Client: My target is a single-stranded DNA-binding protein from Treponema sp., possibly just one domain: MNSITLHGKVTKNAEMKLVYIGREPTPVAVFTVVDIGLPYQQSEPLFIQVNYRKEAASLIYKYLVENKEILIHGMLRQKFVRDGESGNKSVRYFILAETVELLPVFPPKHTKDQAESREEEK

My starting design is a 67-residue minibinder: SREARENMRLLRRMIRLEKLLGANEADFRRPEVLRFFNLAANADSPAERERIFREFEAFAEREARRR

Modelled complex:
């Protein structure tokens, strides 16, 4: 058993996939998160797949778009996958998310439109 | 399917909330809106999600009237 907390950005728009749990097809939001890290961490950017299975996955996945900042709590898991052409097995790690939280986006106040719109805020 | 119908119902509630709160819901500029959405999305049960949505809708209606 483990616990992972990951703060990162979605790399491309999330997809809804059907995953069989036993015999039951279950909708799962599937997406990749990047955590670029900081120089003092002396590491490469972390790219990792996230699977989110809650009933509300169909609600949240449309907000999981490219560059969306999120906070994930879940467990690190692995699966073996086969290369369809070679048949070779490889290990793929993913996060089985328990929660996925959308984080706020506050754009910098350097855009001309924001500066010019002050007159409209009366 | 039944799950697809439930998902469409939830999406329609979100569309209504967006209209009440304004076009900025996608930006989640209001901390209360973001908190309500995250609570609803990660609710542990349908009953808890419904309760959170009712509170979210009540908040949105109050905000719409104060404008």
């Amino acid at each position: 058993m483990n616990s992972i907390t990951l703060h990162g950005k979605v790399t491309k728009n999330a997809e809804m996939k059907l995953v069989y749990i036993g015999r039951e097809p279950t909708p799962v939001a599937v997406f990749t998160v990047v955590d670029i890290g900081l120089p003092y961490q002396q590491s490469e950017p972390l790219f990792i797949q996230v699977n989110y299975r809650k009933e509300a996955a169909s609600l949240i996945y449309k907000y999981l778009v490219e560059n969306k900042e999120i906070l994930i709590h879940g467990m690190l898991r692995q699966k073996f996958v086969r290369d369809g052409e070679s048949g070779n097995k490889s290990v793929r790690y993913f996060i089985l998310a328990e929660t996925v939280e959308l984080l706020p986006v506050f754009p910098p106040k350097h855009t001309k439109d924001q500066a010019e719109s002050r007159e409209e805020e009366k | 399917s039944r799950e697809a119908r439930e998902n469409m119902r939830l999406l329609r509630r979100m569309i209504r909330l967006e209209k009440l709160l304004g076009a900025n819901e996608a930006d989640f500029r209001r901390p209360e809106v973001l908190r309500f959405f995250n609570l609803a999305a990660n609710a542990d049960s349908p009953a808890e999600r419904e309760r959170i949505f009712r509170e979210f809708e009540a908040f949105a209606e109050r905000e719409a009237r104060r404008r």

How does it sit?

Consultant: Every structure and outcome here is computed, and nothing is measured. The binder's first helix lies against target Ser58, Leu59 and Tyr63. Its second covers target Ile60 and the stretch from Thr99 to Pro104, and its third offers Arg49 to target Glu55. Each round mutates the best design so far, the reference, and is compared with it.

Client: What happens with Asn38 to Leu?

Consultant: Asn38, in the second helix, rests against target Glu101 and hydrogen-bonds to the backbone of Leu102. The variant is predicted to bind worse, with no reliable placement on the target. Leucine's side chain cannot make that bond, which may be why.

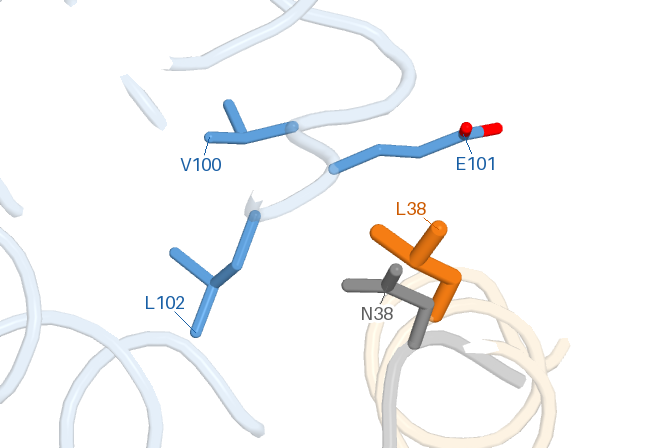
Asn38 to Leu near target Val100, Glu101 and Leu102, with the old side chain gray, the new one orange and target residues blue. Only one of the repeated predictions is pictured each time, with dashes for its possible hydrogen bonds; the text goes by what most predictions agree on, which may be fewer bonds.

Client: And Asn38 to Ala?

Consultant: This removes the same amide, and predicted binding is reduced. Again the complex is uncertain. Large and small nonpolar replacements both lose, suggesting the hydrogen bond matters more than size. Asn38 stays.

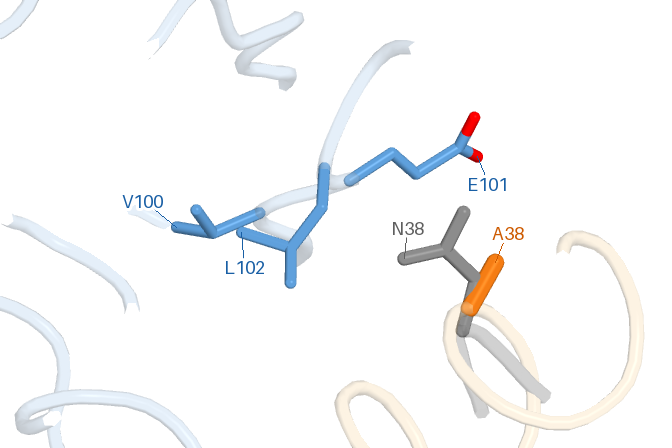
Asn38 to Ala beside target Val100, Glu101 and Leu102.

Client: What about Met14 to Glu with Glu25 to Met?

Consultant: Met14, in the first helix, touches target Leu59, while Glu25, in a loop, grazes target Tyr63. The pair is predicted to bind better and becomes the reference. Glu14 forms a salt bridge with target Lys62 and a hydrogen bond with Tyr63, and Met25 takes up contact with Leu59. Each seems matched to its partners, though this round cannot divide the credit.

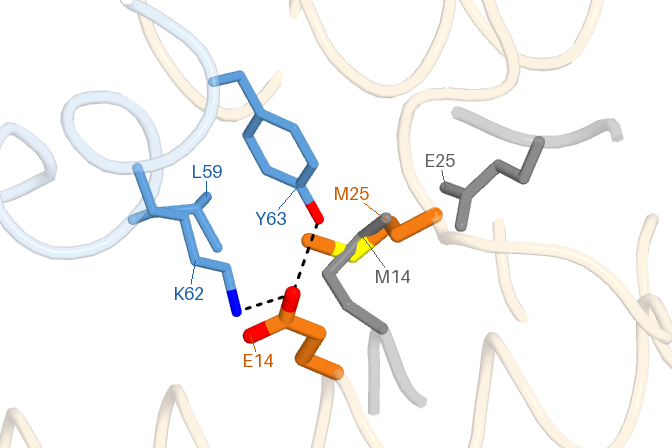
Met14 to Glu and Glu25 to Met, with target Leu59, Lys62 and Tyr63.

Client: How about Glu3 to Arg with Asn7 to Phe?

Consultant: Both are in the first helix. Glu3 skims target Pro25 and Pro27, and Asn7 hydrogen-bonds to target Ser58. By the model, this variant is less likely to bind, so it is dropped. Arg3 pairs with target Glu24 and Phe7 leans on Ser58, but binder Met25 and Phe28 lose contacts. Either mutation could be responsible.

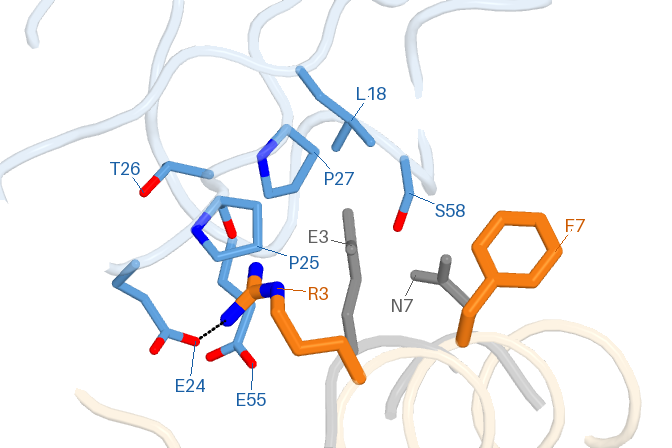
Glu3 to Arg and Asn7 to Phe, with target Glu24, Pro25, Glu55 and Ser58.

Client: And Asn7 to Phe with Phe53 to Met?

Consultant: Asn7 has its bond to target Ser58, and Phe53, in the third helix, hardly reaches target Leu59. Predicted binding is improved, and both mutations carry forward. Phe7 now spreads across target Met16, Pro27, Glu55, Ala57 and Ser58, while Met53 settles on Leu59. Burying more surface plausibly helps, though neither mutation is isolated here.

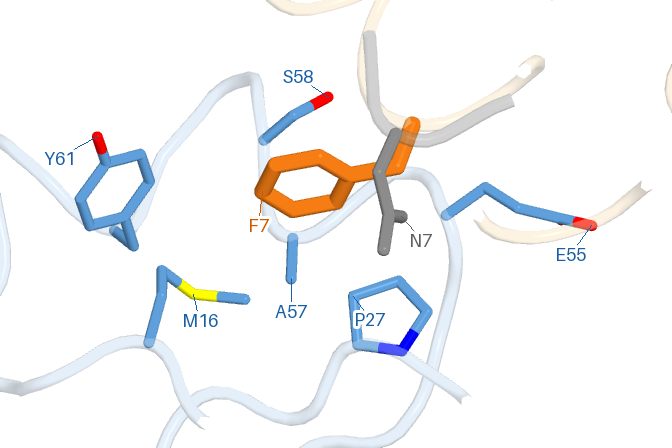
Asn7 to Phe among target Met16, Pro27, Glu55, Ala57, Ser58 and Tyr61.

Client: What does Ala40 to Val do?

Consultant: Ala40, in the second helix, lies just within reach of target Ala56 and Leu59. The variant is predicted to bind far worse. Val40 meets Leu59, but binder Met53 loses it, so the branched side chain may crowd a snug spot. Alanine stays.

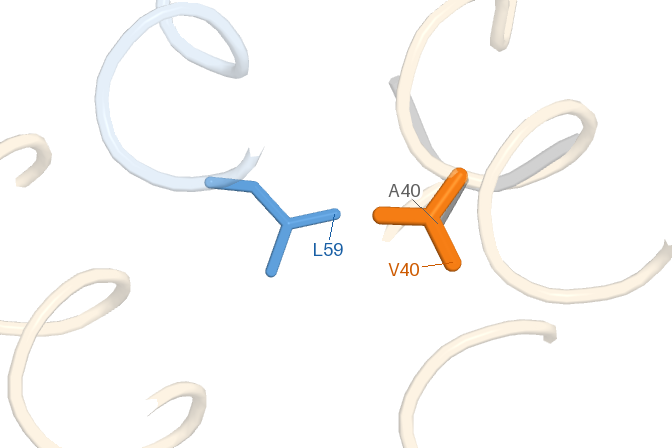
Ala40 to Val next to target Leu59.

Client: Ser1 to Thr with Phe37 to Val?

Consultant: Ser1 brushes target Glu24 and Pro25, while Phe37, in the second helix, covers target Leu59, Ile60 and Tyr63. Predicted binding is reduced, and neither is kept. Thr1 gains closer contact, but Val37 scarcely reaches the hydrophobic patch. Losing the ring is the likelier cause, though the two are not separated.

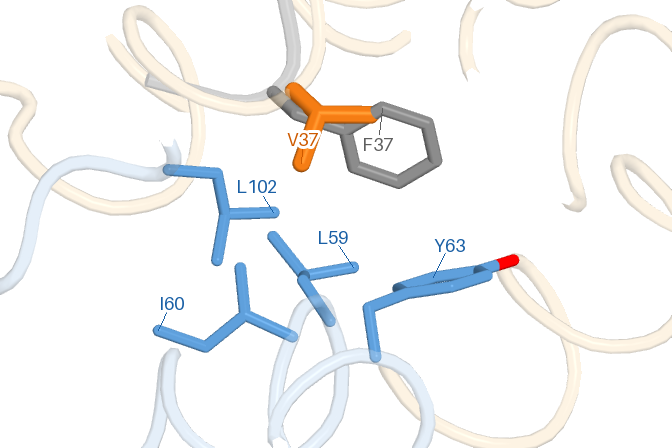
Phe37 to Val, with target Leu59, Ile60, Tyr63 and Leu102.

Client: What about Glu6 to Gln with Ile15 to Thr?

Consultant: In the first helix, Glu6 lies against target Glu55, and Ile15 only grazes target Lys62. The model finds this pair much less likely to bind, so the reference stands. Gln6 drifts from Glu55, Thr15 has no lasting contact, and binder Phe7 loses target Met16. Removing an acid beside another acid might seem helpful, and the contacts don't explain so large a drop.

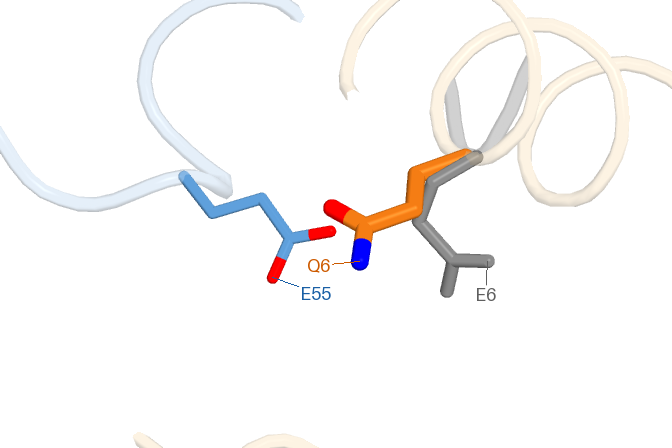
Glu6 to Gln beside target Glu55.

Client: And Leu10 to Phe?

Consultant: Leu10, also in the first helix, touches target Glu55 and Leu59. Predicted binding is greatly reduced. Phe10 finds no stable partner, and binder Glu3, Glu6 and Phe7 each lose a contact. The ring probably fits poorly and unsettles the helix, so leucine remains.

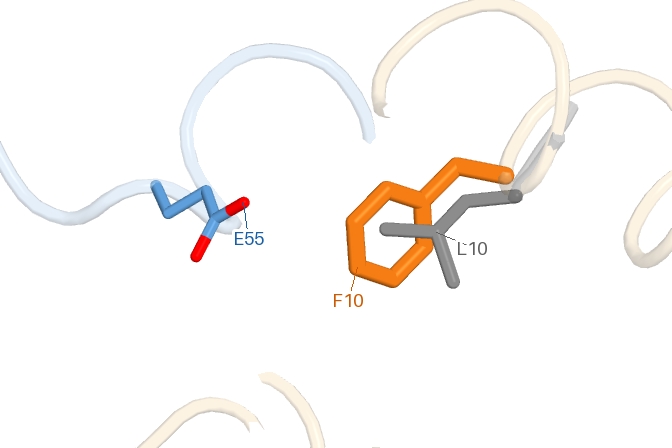
Leu10 to Phe near target Glu55.

Client: How does Glu14 to Ile fare?

Consultant: Glu14 touches target Leu59 and has its polar links to Lys62 and Tyr63. The variant is predicted to bind much worse and is set aside. Ile14 contacts Leu59 and Tyr63, but nonpolar contact apparently cannot replace the salt bridge and hydrogen bond.

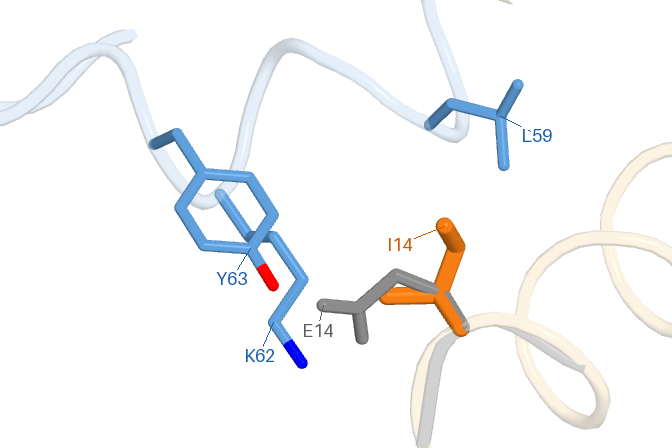
Glu14 to Ile, with target Leu59, Lys62 and Tyr63.

Client: Ala41 to Arg?

Consultant: Ala41, in the second helix, sits against target Ile60, and its backbone hydrogen-bonds to target Tyr52. With arginine, the design is far less likely to bind, by the model. No dependable complex emerges, perhaps because a long, charged side chain has no room there. Ala41 is retained.

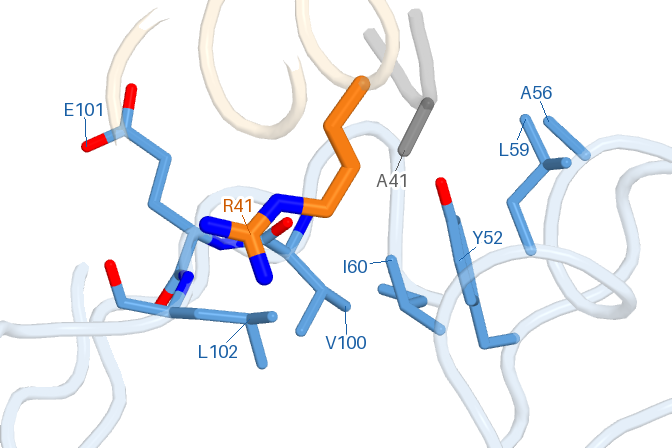
Ala41 to Arg among target Tyr52, Ala56, Leu59, Ile60 and Leu102.

Client: What about Phe7 to Ala with Glu14 to Met?

Consultant: Phe7 spans the target patch from Met16 and Pro27 to Ser58, and Glu14 holds target Lys62 and Tyr63. Predicted binding is sharply reduced, so both mutations are discarded. Ala7 hardly reaches Ser58, and Met14 keeps only Leu59. Two likely anchors vanish together, leaving their shares unclear.

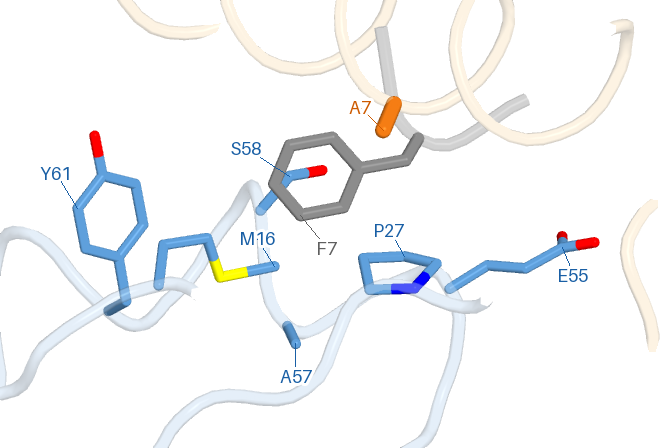
Phe7 to Ala, with target Met16, Pro27, Glu55, Ala57, Ser58 and Tyr61.

Client: And Phe37 to Tyr?

Consultant: Phe37 covers target Leu59, Ile60 and Tyr63. This variant is predicted to bind better, making it the new reference. Tyr37 keeps the ring against Ile60 and Tyr63 and adds a hydrogen bond to Tyr63. The hydroxyl probably helps by finding a partner at the edge of the hydrophobic patch.

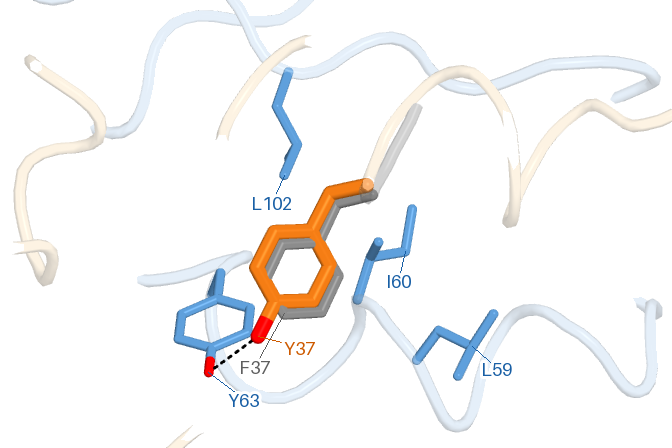
Phe37 to Tyr beside target Leu59, Ile60, Tyr63 and Leu102.

Client: Glu14 to Trp with Leu34 to Val?

Consultant: Glu14 engages target Leu59, Lys62 and Tyr63, while Leu34, in the second helix, rests on target Leu102 and Pro104. The pair is predicted to bind far worse and is not kept. The binder shifts, Trp14 lies on Leu59 and Ile60 without the polar links, and Val34 retains only Pro104. Either loss could contribute.

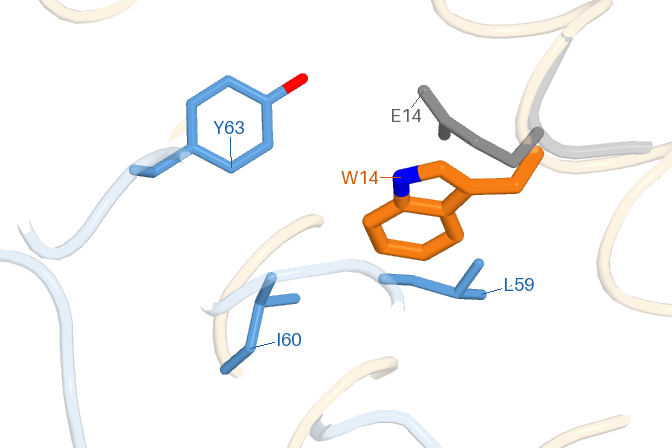
Glu14 to Trp, with target Leu59, Ile60 and Tyr63.

Client: What happens with Glu3 to His?

Consultant: In the reference, Glu3 sits close to two target acids, Glu24 and Glu55. Predicted binding is improved, and histidine is carried forward. His3 contacts target Glu24 and Thr26 and hydrogen-bonds to Glu55, while binder Arg49 regains its salt bridge to Glu55. Relief of repulsion likely helps, but the earlier variant with Arg3 suggests that removing the acid is no guarantee.

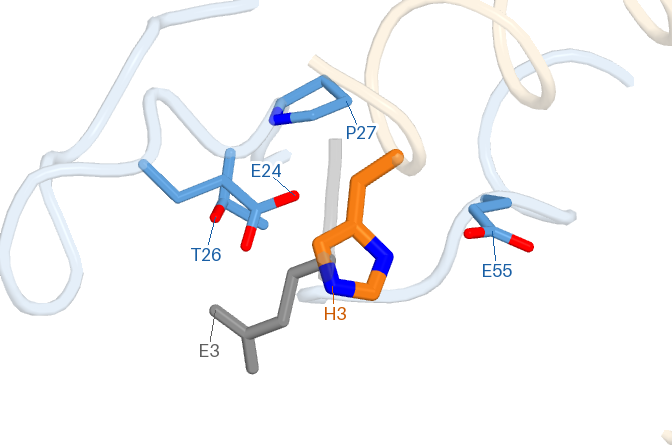
Glu3 to His among target Glu24, Thr26, Pro27 and Glu55.

Client: And Phe7 to Asn?

Consultant: Phe7 by now touches target Met16, Pro27, Glu55, Ala57, Ser58 and Tyr61. Restoring asparagine makes the design much less likely to bind, by the model. Asn7 offers only a hydrogen bond to Ser58, and the binder shifts. This isolates the ring's value in this design, probably as a broad anchor, so it stays.

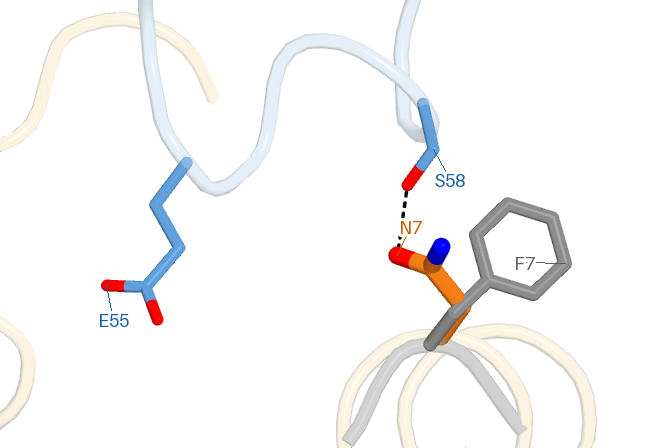
Phe7 to Asn near target Glu55 and Ser58.

Client: What about Glu14 to Met alone?

Consultant: Glu14 still has its salt bridge to target Lys62 and hydrogen bond to Tyr63. Predicted binding is greatly reduced, and glutamate stays. Met14 touches Leu59 and Lys62 but makes neither bond. As with isoleucine, this points to the carboxylate as what counts.

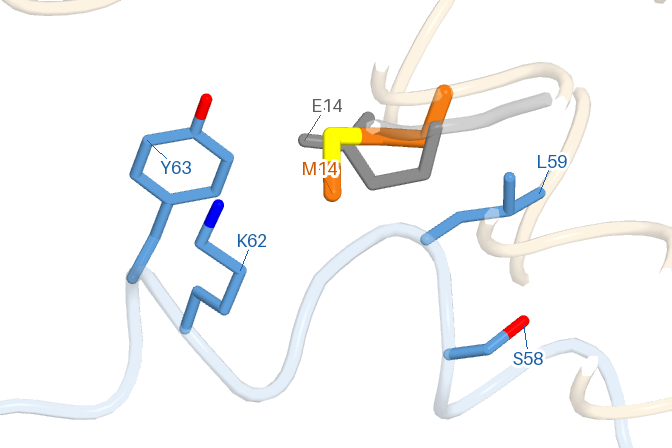
Glu14 to Met, with target Ser58, Leu59, Lys62 and Tyr63.

Client: Which design comes out best overall?

Consultant: The reference carrying His3, Phe7, Glu14, Met25, Tyr37 and Met53. It is predicted to bind far better than the start, with a confidently modelled interface. Its sequence is: SRHAREFMRLLRREIRLEKLLGANMADFRRPEVLRFYNLAANADSPAERERIMREFEAFAEREARRR

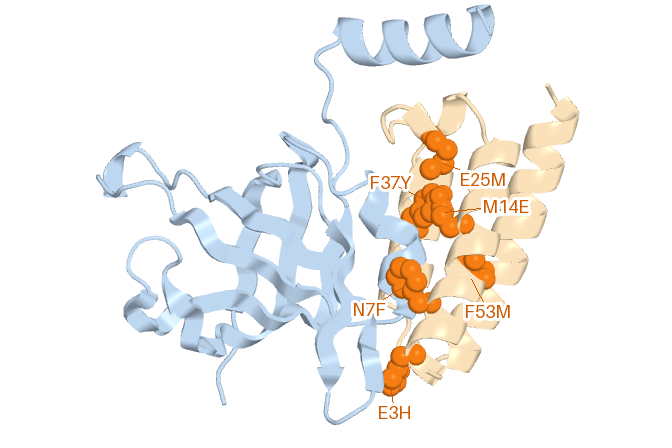
The whole final complex, with the target pale blue, the binder pale orange and side chains that differ from the start as orange spheres.

Client: So what does this target want from a binder?

Consultant: The predictions favor a hydrophobic center with well-placed polar partners around it. In the first helix, that means phenylalanine at 7 across target Met16, Pro27 and Tyr61, glutamate at 14 facing target Lys62 and Tyr63, and histidine at 3 beside the target's acids. In the second, it means tyrosine at 37 over target Ile60 and Tyr63, and asparagine at 38 bonding to the backbone of target Leu102. Met25 and Met53 accompany gains but are never tested alone.

The predictions disfavor extra bulk at binder Leu10, Ala40 and Ala41, small side chains at 7 and probably 37, and nonpolar replacements at 14 or 38.